The target is flavodoxin from Enterococcus.

Target sequence: MTQKQLVAFFSASGTTRRTATQLAGILGADILEIEPKQQYTSADLDWNNPNSRSSLEMTGSSNKLELAENALDLANYEVIFVGYPIWWGKAPKIVEAFFRQYDWKGKTIIPFCTSGGSGFGSSDQALKEATNEQANWVQGRELTNSNPKAIEHWVSQMIKS

Starting minibinder sequence: SERLAEMSDEEMEEYVAERMREAADRYPAARLYLEAVPSLTEEQRRRFRAFLRRKAGEYDALESERDKERFLVSMGPEFFFDP

A model of the two together, with the target as the first chain:
């Protein structure tokens, strides 16, 4: 039988990975890490360096964002949770690139994030635009340091019984 | 002359924003800060104001303008950037 739920996530430092793993465990969902072809190094994440990879990506410089190959077959899933860290009020550009790789028509997308303090905000806006607004986007939320009971409660609200 | 901790929320936001504008050519974090703040939702803005209030005492205790600038520029990523 086809598994209906996927947790896809991007994580550079591991914070989002831990949250995504916890969520997938609660859901009994498949899990996929969104990986750039070239992994982010500590130097790439240095926001104090104007030439760091993350600084260049988020200041609007046009970069070719390449994803590592994966075996994802989106036809297997109706509901996709998509997780990312907040970078300057937005999703990292690699997550936009991920969305551009597939046809999301008919899919339900539930975004979630981890943040330093800013929260979810409108971080999903550019992701919605990357799908040409074709998917069924559910209101996402921040899951930073959420306990398992809080995640279970949120999931119950997102998935009809 | 005025201490950051004694400003109203609006005054504090404008003070910090002006300092970031002054620093934006030298610090990408300052430019990114200026781009991020206008997009905050009302809920995010409440979090942001609370964050600034928590930082104000440390800022006001710094003696040099150089240390103050570095402190302010470092606050942006703490709030806006989750590696």
């Amino acid at each position: 039988m086809t598994q209906k739920q996927l947790v896809a996530f991007f994580s550079a430092s591991g914070t989002t990975r831990r949250t995504a793993t916890q969520l997938a465990g609660i859901l009994g969902a498949d899990i996929l890490e969104i990986e750039p072809k070239q992994q982010y190094t500590s130097a790439d994440l240095d926001w104090n360096n104007p030439n760091s990879r993350s600084s260049l990506e988020m200041t609007g410089s046009s970069n070719k964002l390449e994803l590592a190959e994966n075996a994802l077959d989106l036809a297997n899933y109706e509901v996709i949770f998509v997780g990312y860290p907040i970078w300057w009020g937005k999703a990292p550009k690699i997550v936009e690139a991920f969305f551009r790789q597939y046809d999301w028509k008919g899919k339900t997308i539930i975004p979630f994030c981890t943040s330093g303090g800013s929260g979810f905000g409108s971080s999903d806006q550019a992701l919605k635009e990357a799908t040409n607004e074709q998917a069924n986007w559910v209101q996402g939320r921040e899951l930073t340091n959420s306990n398992p009971k809080a995640i279970e409660h949120w999931v119950s609200q997102m998935i009809k019984s | 002359s005025e201490r950051l901790a004694e400003m109203s929320d609006e005054e504090m936001e404008e003070y910090v924003a002006e300092r970031m504008r002054e620093a934006a050519d030298r610090y990408p974090a300052a430019r990114l800060y200026l781009e991020a703040v206008p997009s905050l939702t009302e809920e995010q803005r409440r979090r942001f104001r609370a964050f600034l209030r928590r930082k104000a005492g440390e800022y006001d205790a710094l003696e040099s303008e150089r240390d103050k600038e570095r402190f302010l520029v470092s606050m942006g990523p703490e709030f806006f950037f989750d590696p």

However plausible they seem, the structures and binding effects described here are computed predictions, not measurements.

The first trial changes P to R at position 77 of the binder, and predicted binding is on par with that of the starting design. P77, in helix 4, rests against the target's W47 and W88, and arginine keeps both contacts, perhaps because its aliphatic stem can stand in for the proline ring. The starting design remains the current lead.

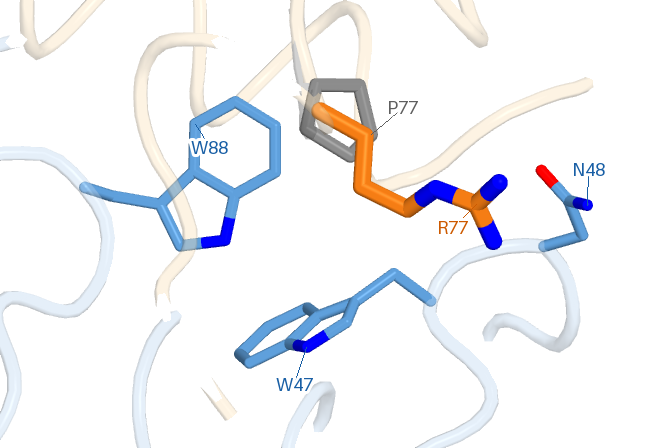
P to R at position 77 with target W47, N48 and W88, the old side chain in gray, the new one in orange and target residues in blue. Throughout, dashed lines are the polar contacts of just the one model drawn; the text counts only contacts that most of the models share.

The next trial combines L to F at position 32, P to R at 77 and F to I at 81, with probably no real difference in predicted affinity. In helix 2, F32 keeps leucine's contacts with target M58, T59 and W88 and also reaches W47 and S55. In the binder's tail, the smaller I81 holds target W47, W87 and W88 but loses L45. Gain and loss may cancel, and none of the substitutions is kept.

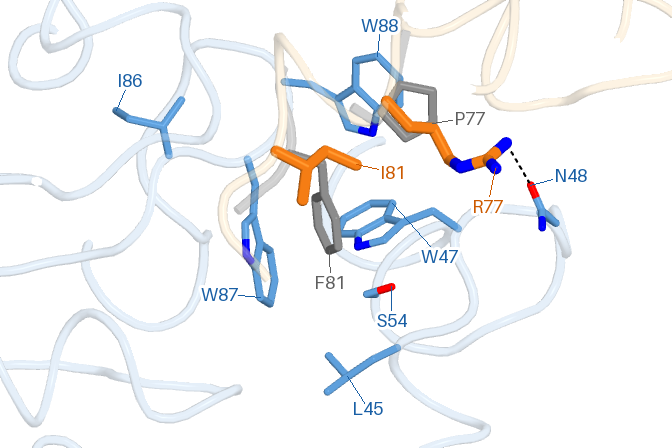
F to I at position 81 and P to R at 77, with target L45, W47, W87 and W88.

After G to W at position 76, F to T at 79 and D to F at 82, computed affinity stands far below that of the current lead. Beforehand, G76 only grazes target W88, F79 pairs its backbone with target G117 and S118, and D82 sits against target P85, T114 and S115. The variant cannot be placed reliably, so crowding by the new rings and loss of the F79 ring are only possible causes. It is discarded.

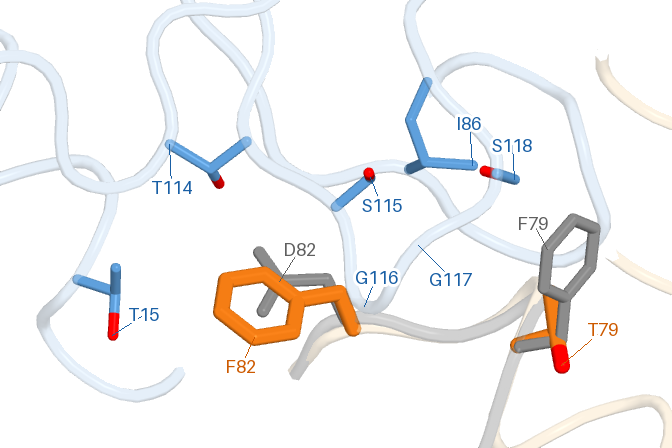
D to F at position 82 and F to T at 79, with target T15, I86 and T114 through S118.

With R to S at position 31, L to R at 32 and A to Q at 36, all in helix 2, modelled engagement of the target persists essentially unchanged. S31 gives up a faint contact with target T59, and R32 leaves target M58 and T59 to lie against W47 and W88. Q36 is long enough to hydrogen bond to the target's W88 backbone, which may compensate. The current lead stays as it is.

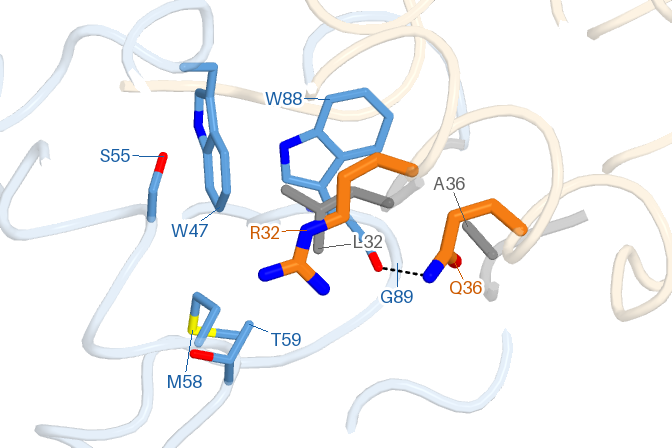
L to R at position 32 and A to Q at 36, with target W47, M58, T59 and W88.

Changing R to Q at position 47, P to Y at 77 and F to W at 81 seems to hurt predicted binding. The binder's R47, in helix 3, forms a salt bridge with target E142 that neutral glutamine cannot reproduce, while P77 and F81 both meet target W47 and W88. Larger rings may overfill that shared space, though there is no dependable structure to confirm it. The set is dropped.

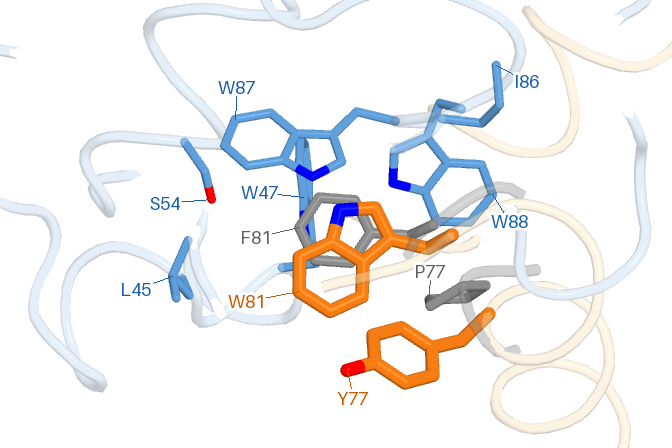
F to W at position 81 and P to Y at 77, with target L45, W47, W87 and W88.

The variant assessed next carries E to F at position 78, F to I at 79 and F to Y at 80, and its predicted binding is far weaker than the current lead's. In the lead, this end of helix 4 spans two target loops: E78 brushes G116 and G117, F79 bonds backbone to backbone with G117 and S118, and F80 does likewise with W88. The new side chains may disturb that alignment, but the variant's position is uncertain. It is rejected.

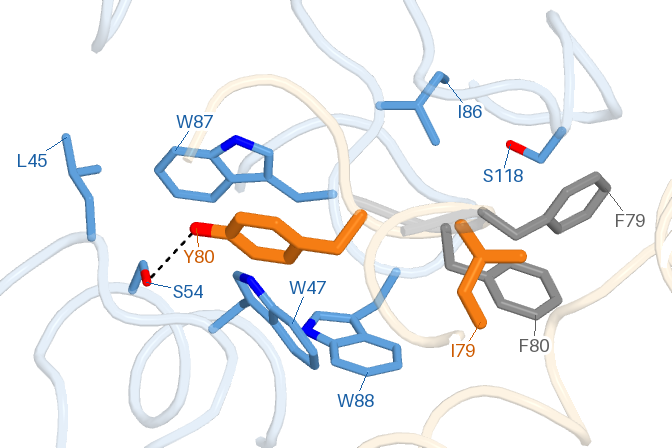
F to Y at position 80 and F to I at 79, with target W47, W87, W88 and S118.

For R to Y at position 47, P to M at 77 and D to S at 82, the prediction reads as probably no real change in affinity. Y47 loses the salt bridge to target E142, and M77 preserves the packing against target W47 and W88. S82 loses the hydrogen bond to target T114, yet its backbone still bonds to target I86 and W87. This suggests that a compact residue can serve at 82 without a charge. Nothing is carried forward.

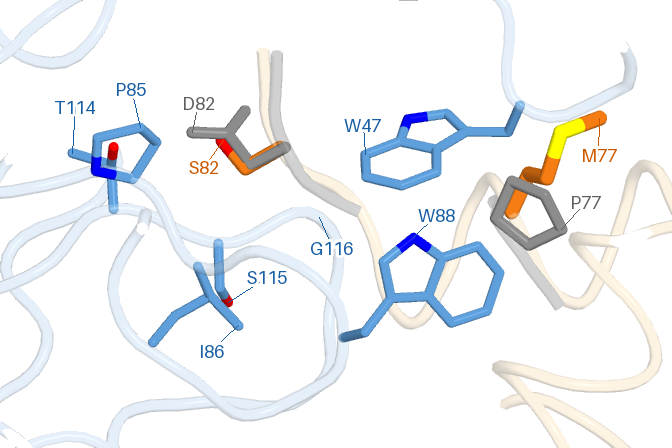
D to S at position 82 and P to M at 77, with target W47, P85, I86, W88 and T114.

Expected affinity after A to P at position 29, A to N at 36 and P to G at 38 stands level with that of the current lead. P29 trades target W47 for P50 while keeping W88. The amide of N36 hydrogen bonds to the backbone of target W88 and G89, which alanine's methyl cannot do. Loop position 38 has no lasting contact either way, and binder T41 slips off target G121. The current lead is unchanged.

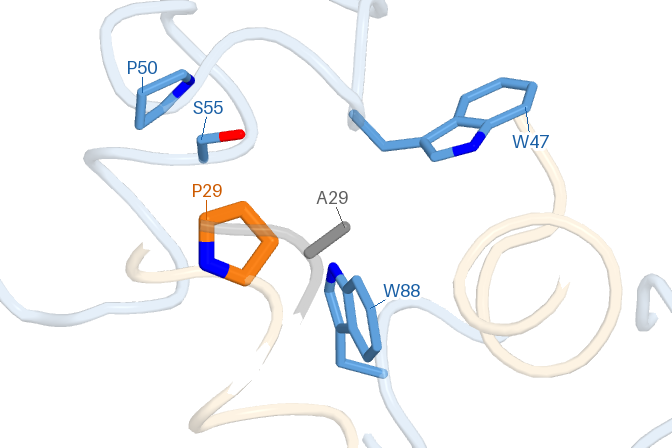
A to P at position 29, with target W47, P50, S55 and W88.

With M to A at position 20, P to R at 77 and P to F at 83, modelled engagement wanes. Position 20, in helix 1, makes no steady target contact, R77 here meets target W88 but not W47, and the terminal F83 still bonds to target S13 through its backbone. Since R77 alone is neutral, suspicion falls on the other two substitutions or on the combination, but the contacts do not settle it. All three are set aside.

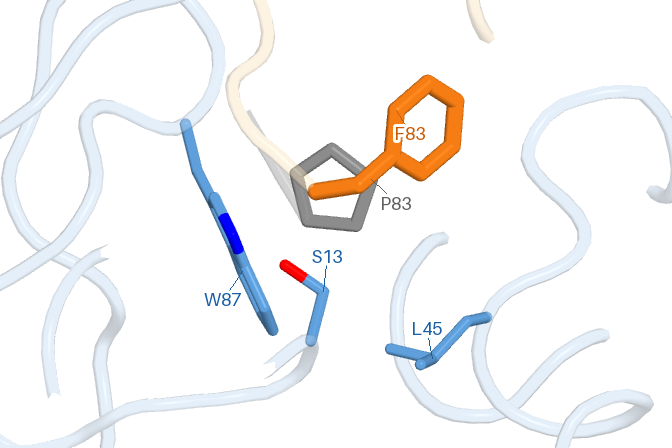
P to F at position 83, with target S13, L45 and W87.

Substituting R to N at position 47, E to Q at 78 and P to Q at 83 seems to hurt predicted binding badly. The change removes the charge that pairs with target E142, alters a residue skimming target G116 and G117, and replaces the proline whose backbone bonds to target S13. A more flexible tail might contribute, but no trustworthy complex emerges to show it. The variant is abandoned.

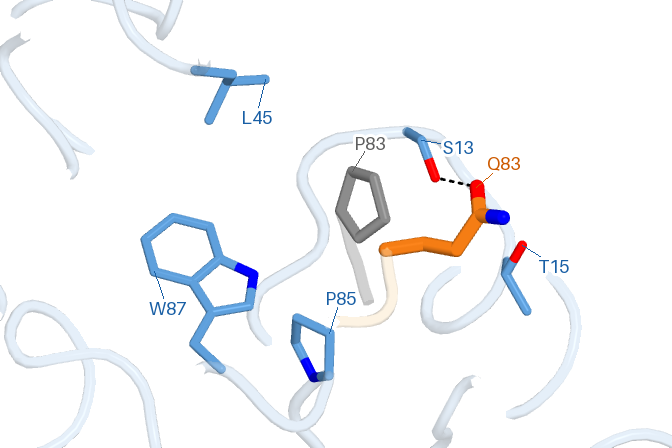
P to Q at position 83, with target S13, T15, P85 and W87.

R to T at position 47 is assessed alone, and predicted binding is on par with the current lead's. Threonine loses both the salt bridge to target E142 and the hydrogen bond to the target's G117 backbone, and binder T41 leaves target G121. The salt bridge thus appears dispensable, as ion pairs competing with water often are, and its loss alone is unlikely to explain the earlier declines. The binder keeps R47.

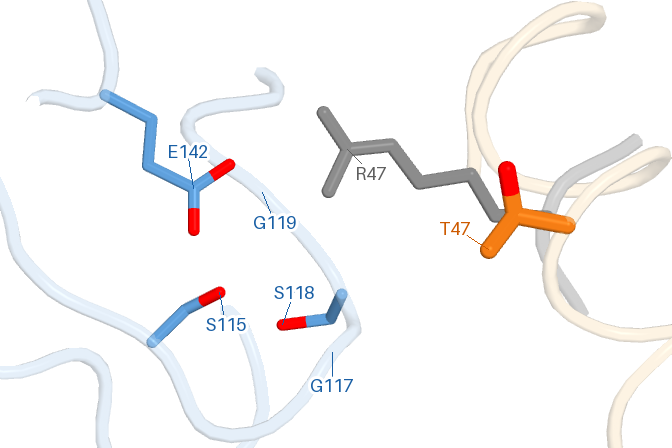
R to T at position 47, with target G117, S118 and E142.

Taken together, A to N at position 36, P to G at 38 and S to E at 74 probably bring a gain in predicted affinity. N36 again bonds to the backbone of target W88 and G89, and now also lies against W88. G38 stays out of contact, and E74, in helix 4, only skims target W47 and N48. Binder F80 gains target S118, while T41 loses target G121. The earlier, neutral trial with N36 and G38 had P29 and lacked E74, so either E74 may help or P29 may have masked a benefit. All three substitutions enter the current lead.

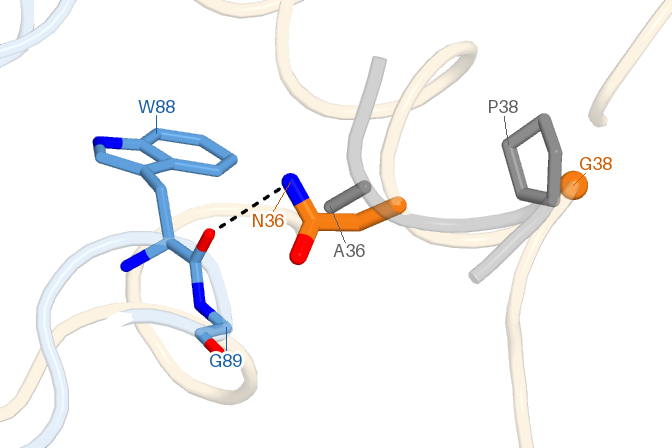
A to N at position 36 and P to G at 38, with target W88 and G89.

After R to L at position 47, E to L at 74 and F to H at 79, computed affinity stands far below the current lead's. No reliable binding mode is found. Because the binder tolerates threonine at 47 and E74 makes only light contact, a plausible suspect is H79, a smaller, more polar ring where phenylalanine covers target G117 and S118. The trial does not isolate it, and none of the three is retained.

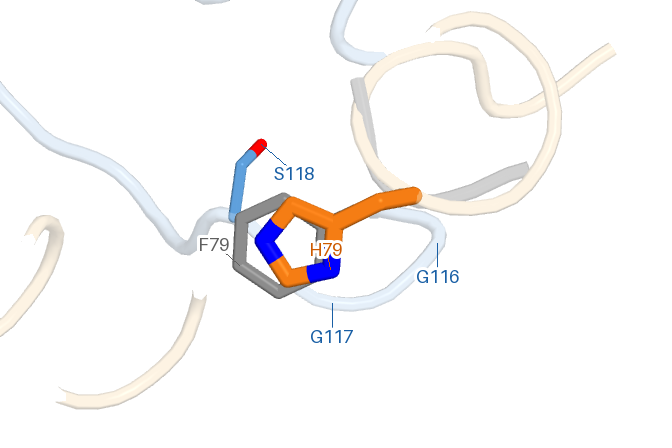
F to H at position 79, with target G116, G117 and S118.

With the single substitution P to I at position 28, modelled engagement intensifies. Proline, in helix 2, contacts only target P50, whereas isoleucine reaches N48 as well. The branched hydrocarbon presumably covers more of this target loop, and removing proline's backbone constraint may also suit the helix. I28 joins the current lead.

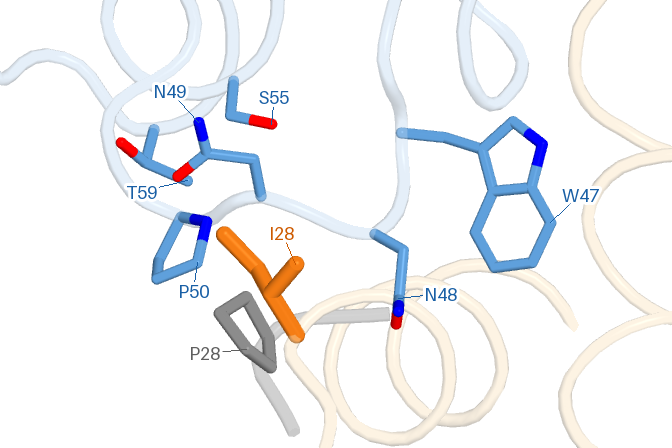
P to I at position 28, with target N48, P50 and T59.

Combining E to P at position 42, G to L at 76 and P to G at 77 seems to help predicted binding. Their own contacts do not explain why: position 42, in helix 3, stays off the target, L76 merely grazes target W88, and G77 loosens the contact with target W47 and W88. Elsewhere, binder I28 gains target T59 and T41 regains target G121, while N36 loses its hydrogen bonds and F79 loses its backbone bond to target G117. The binder may be settling differently on the surface. This variant becomes the current lead.

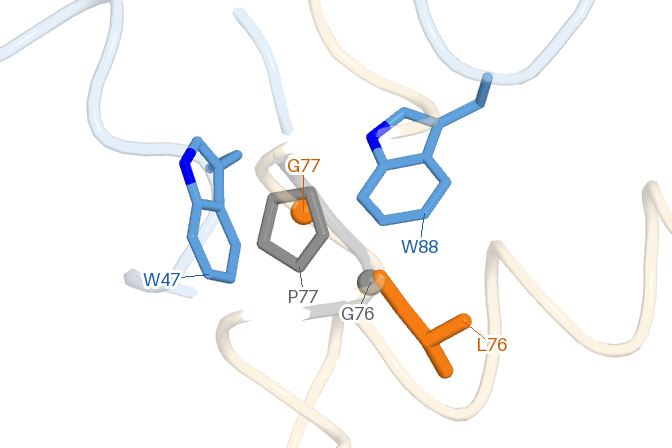
P to G at position 77 and G to L at 76, with target W47 and W88.

For the variant with L to V at position 32, L to A at 76 and F to Y at 79, predicted binding is far weaker than the current lead's. The shorter V32 keeps target W88 but no longer reaches M58 or T59. A76 remains marginal beside target W88, and binder N36 stops packing against that residue. Y79 gains hydrogen bonds to the target's G117 backbone, which apparently cannot offset the lost packing or a possible cost of accommodating its hydroxyl. The substitutions are not adopted.

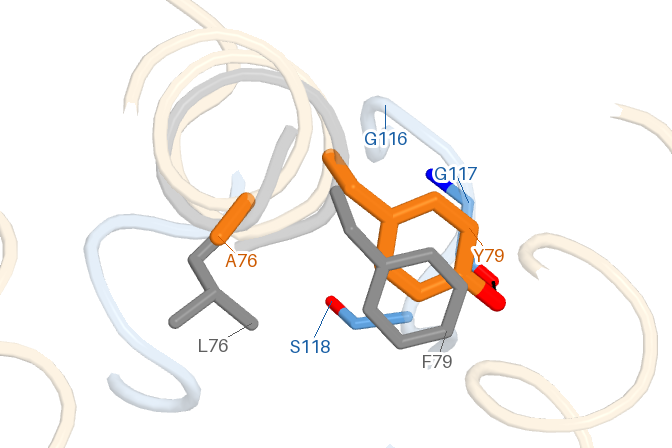
F to Y at position 79 and L to A at 76, with target G116, G117 and S118.

The best design overall carries I28, N36, G38, P42, E74, L76 and G77. Its interface is modelled with confidence, and it is predicted to bind far better than the starting design.

Final sequence: SERLAEMSDEEMEEYVAERMREAADRYIAARLYLENVGSLTPEQRRRFRAFLRRKAGEYDALESERDKERFLVEMLGEFFFDP

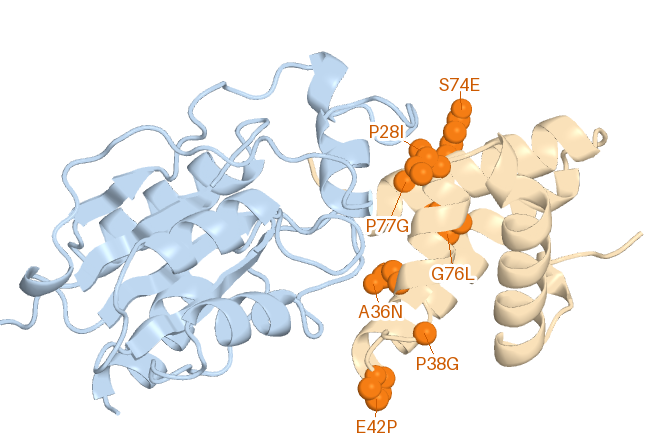
The whole final complex, with the target in pale blue, the binder in pale orange and side chains that differ from the start as orange spheres.

Against this flavodoxin, the predictions favor a binder that surrounds target W47 and W88 with largely nonpolar side chains and pairs its own backbone with the neighboring loops. Binder positions 79 to 83 carry much of that interface. Phenylalanine is favored at 79, against target G117 and S118, and at 80, against target W88. Position 81 suits a hydrophobe such as phenylalanine or isoleucine, 82 a compact polar residue such as aspartate or serine, and 83 proline. On helix 2, the predictions favor isoleucine at 28, the only gain traced to a single substitution, together with leucine at 32 and asparagine at 36 beside target W88. G38, P42, E74, L76 and G77, like N36, are supported only in combination.

Binder position 77 accepts varied side chains, and the salt bridge from 47 appears optional. The changes to avoid are replacing F79, F80 or P83 and adding bulky rings at 81 or 82. Each is tested only alongside other substitutions, but the warning is strongest for F79, since every variant lacking it is predicted to bind far more weakly.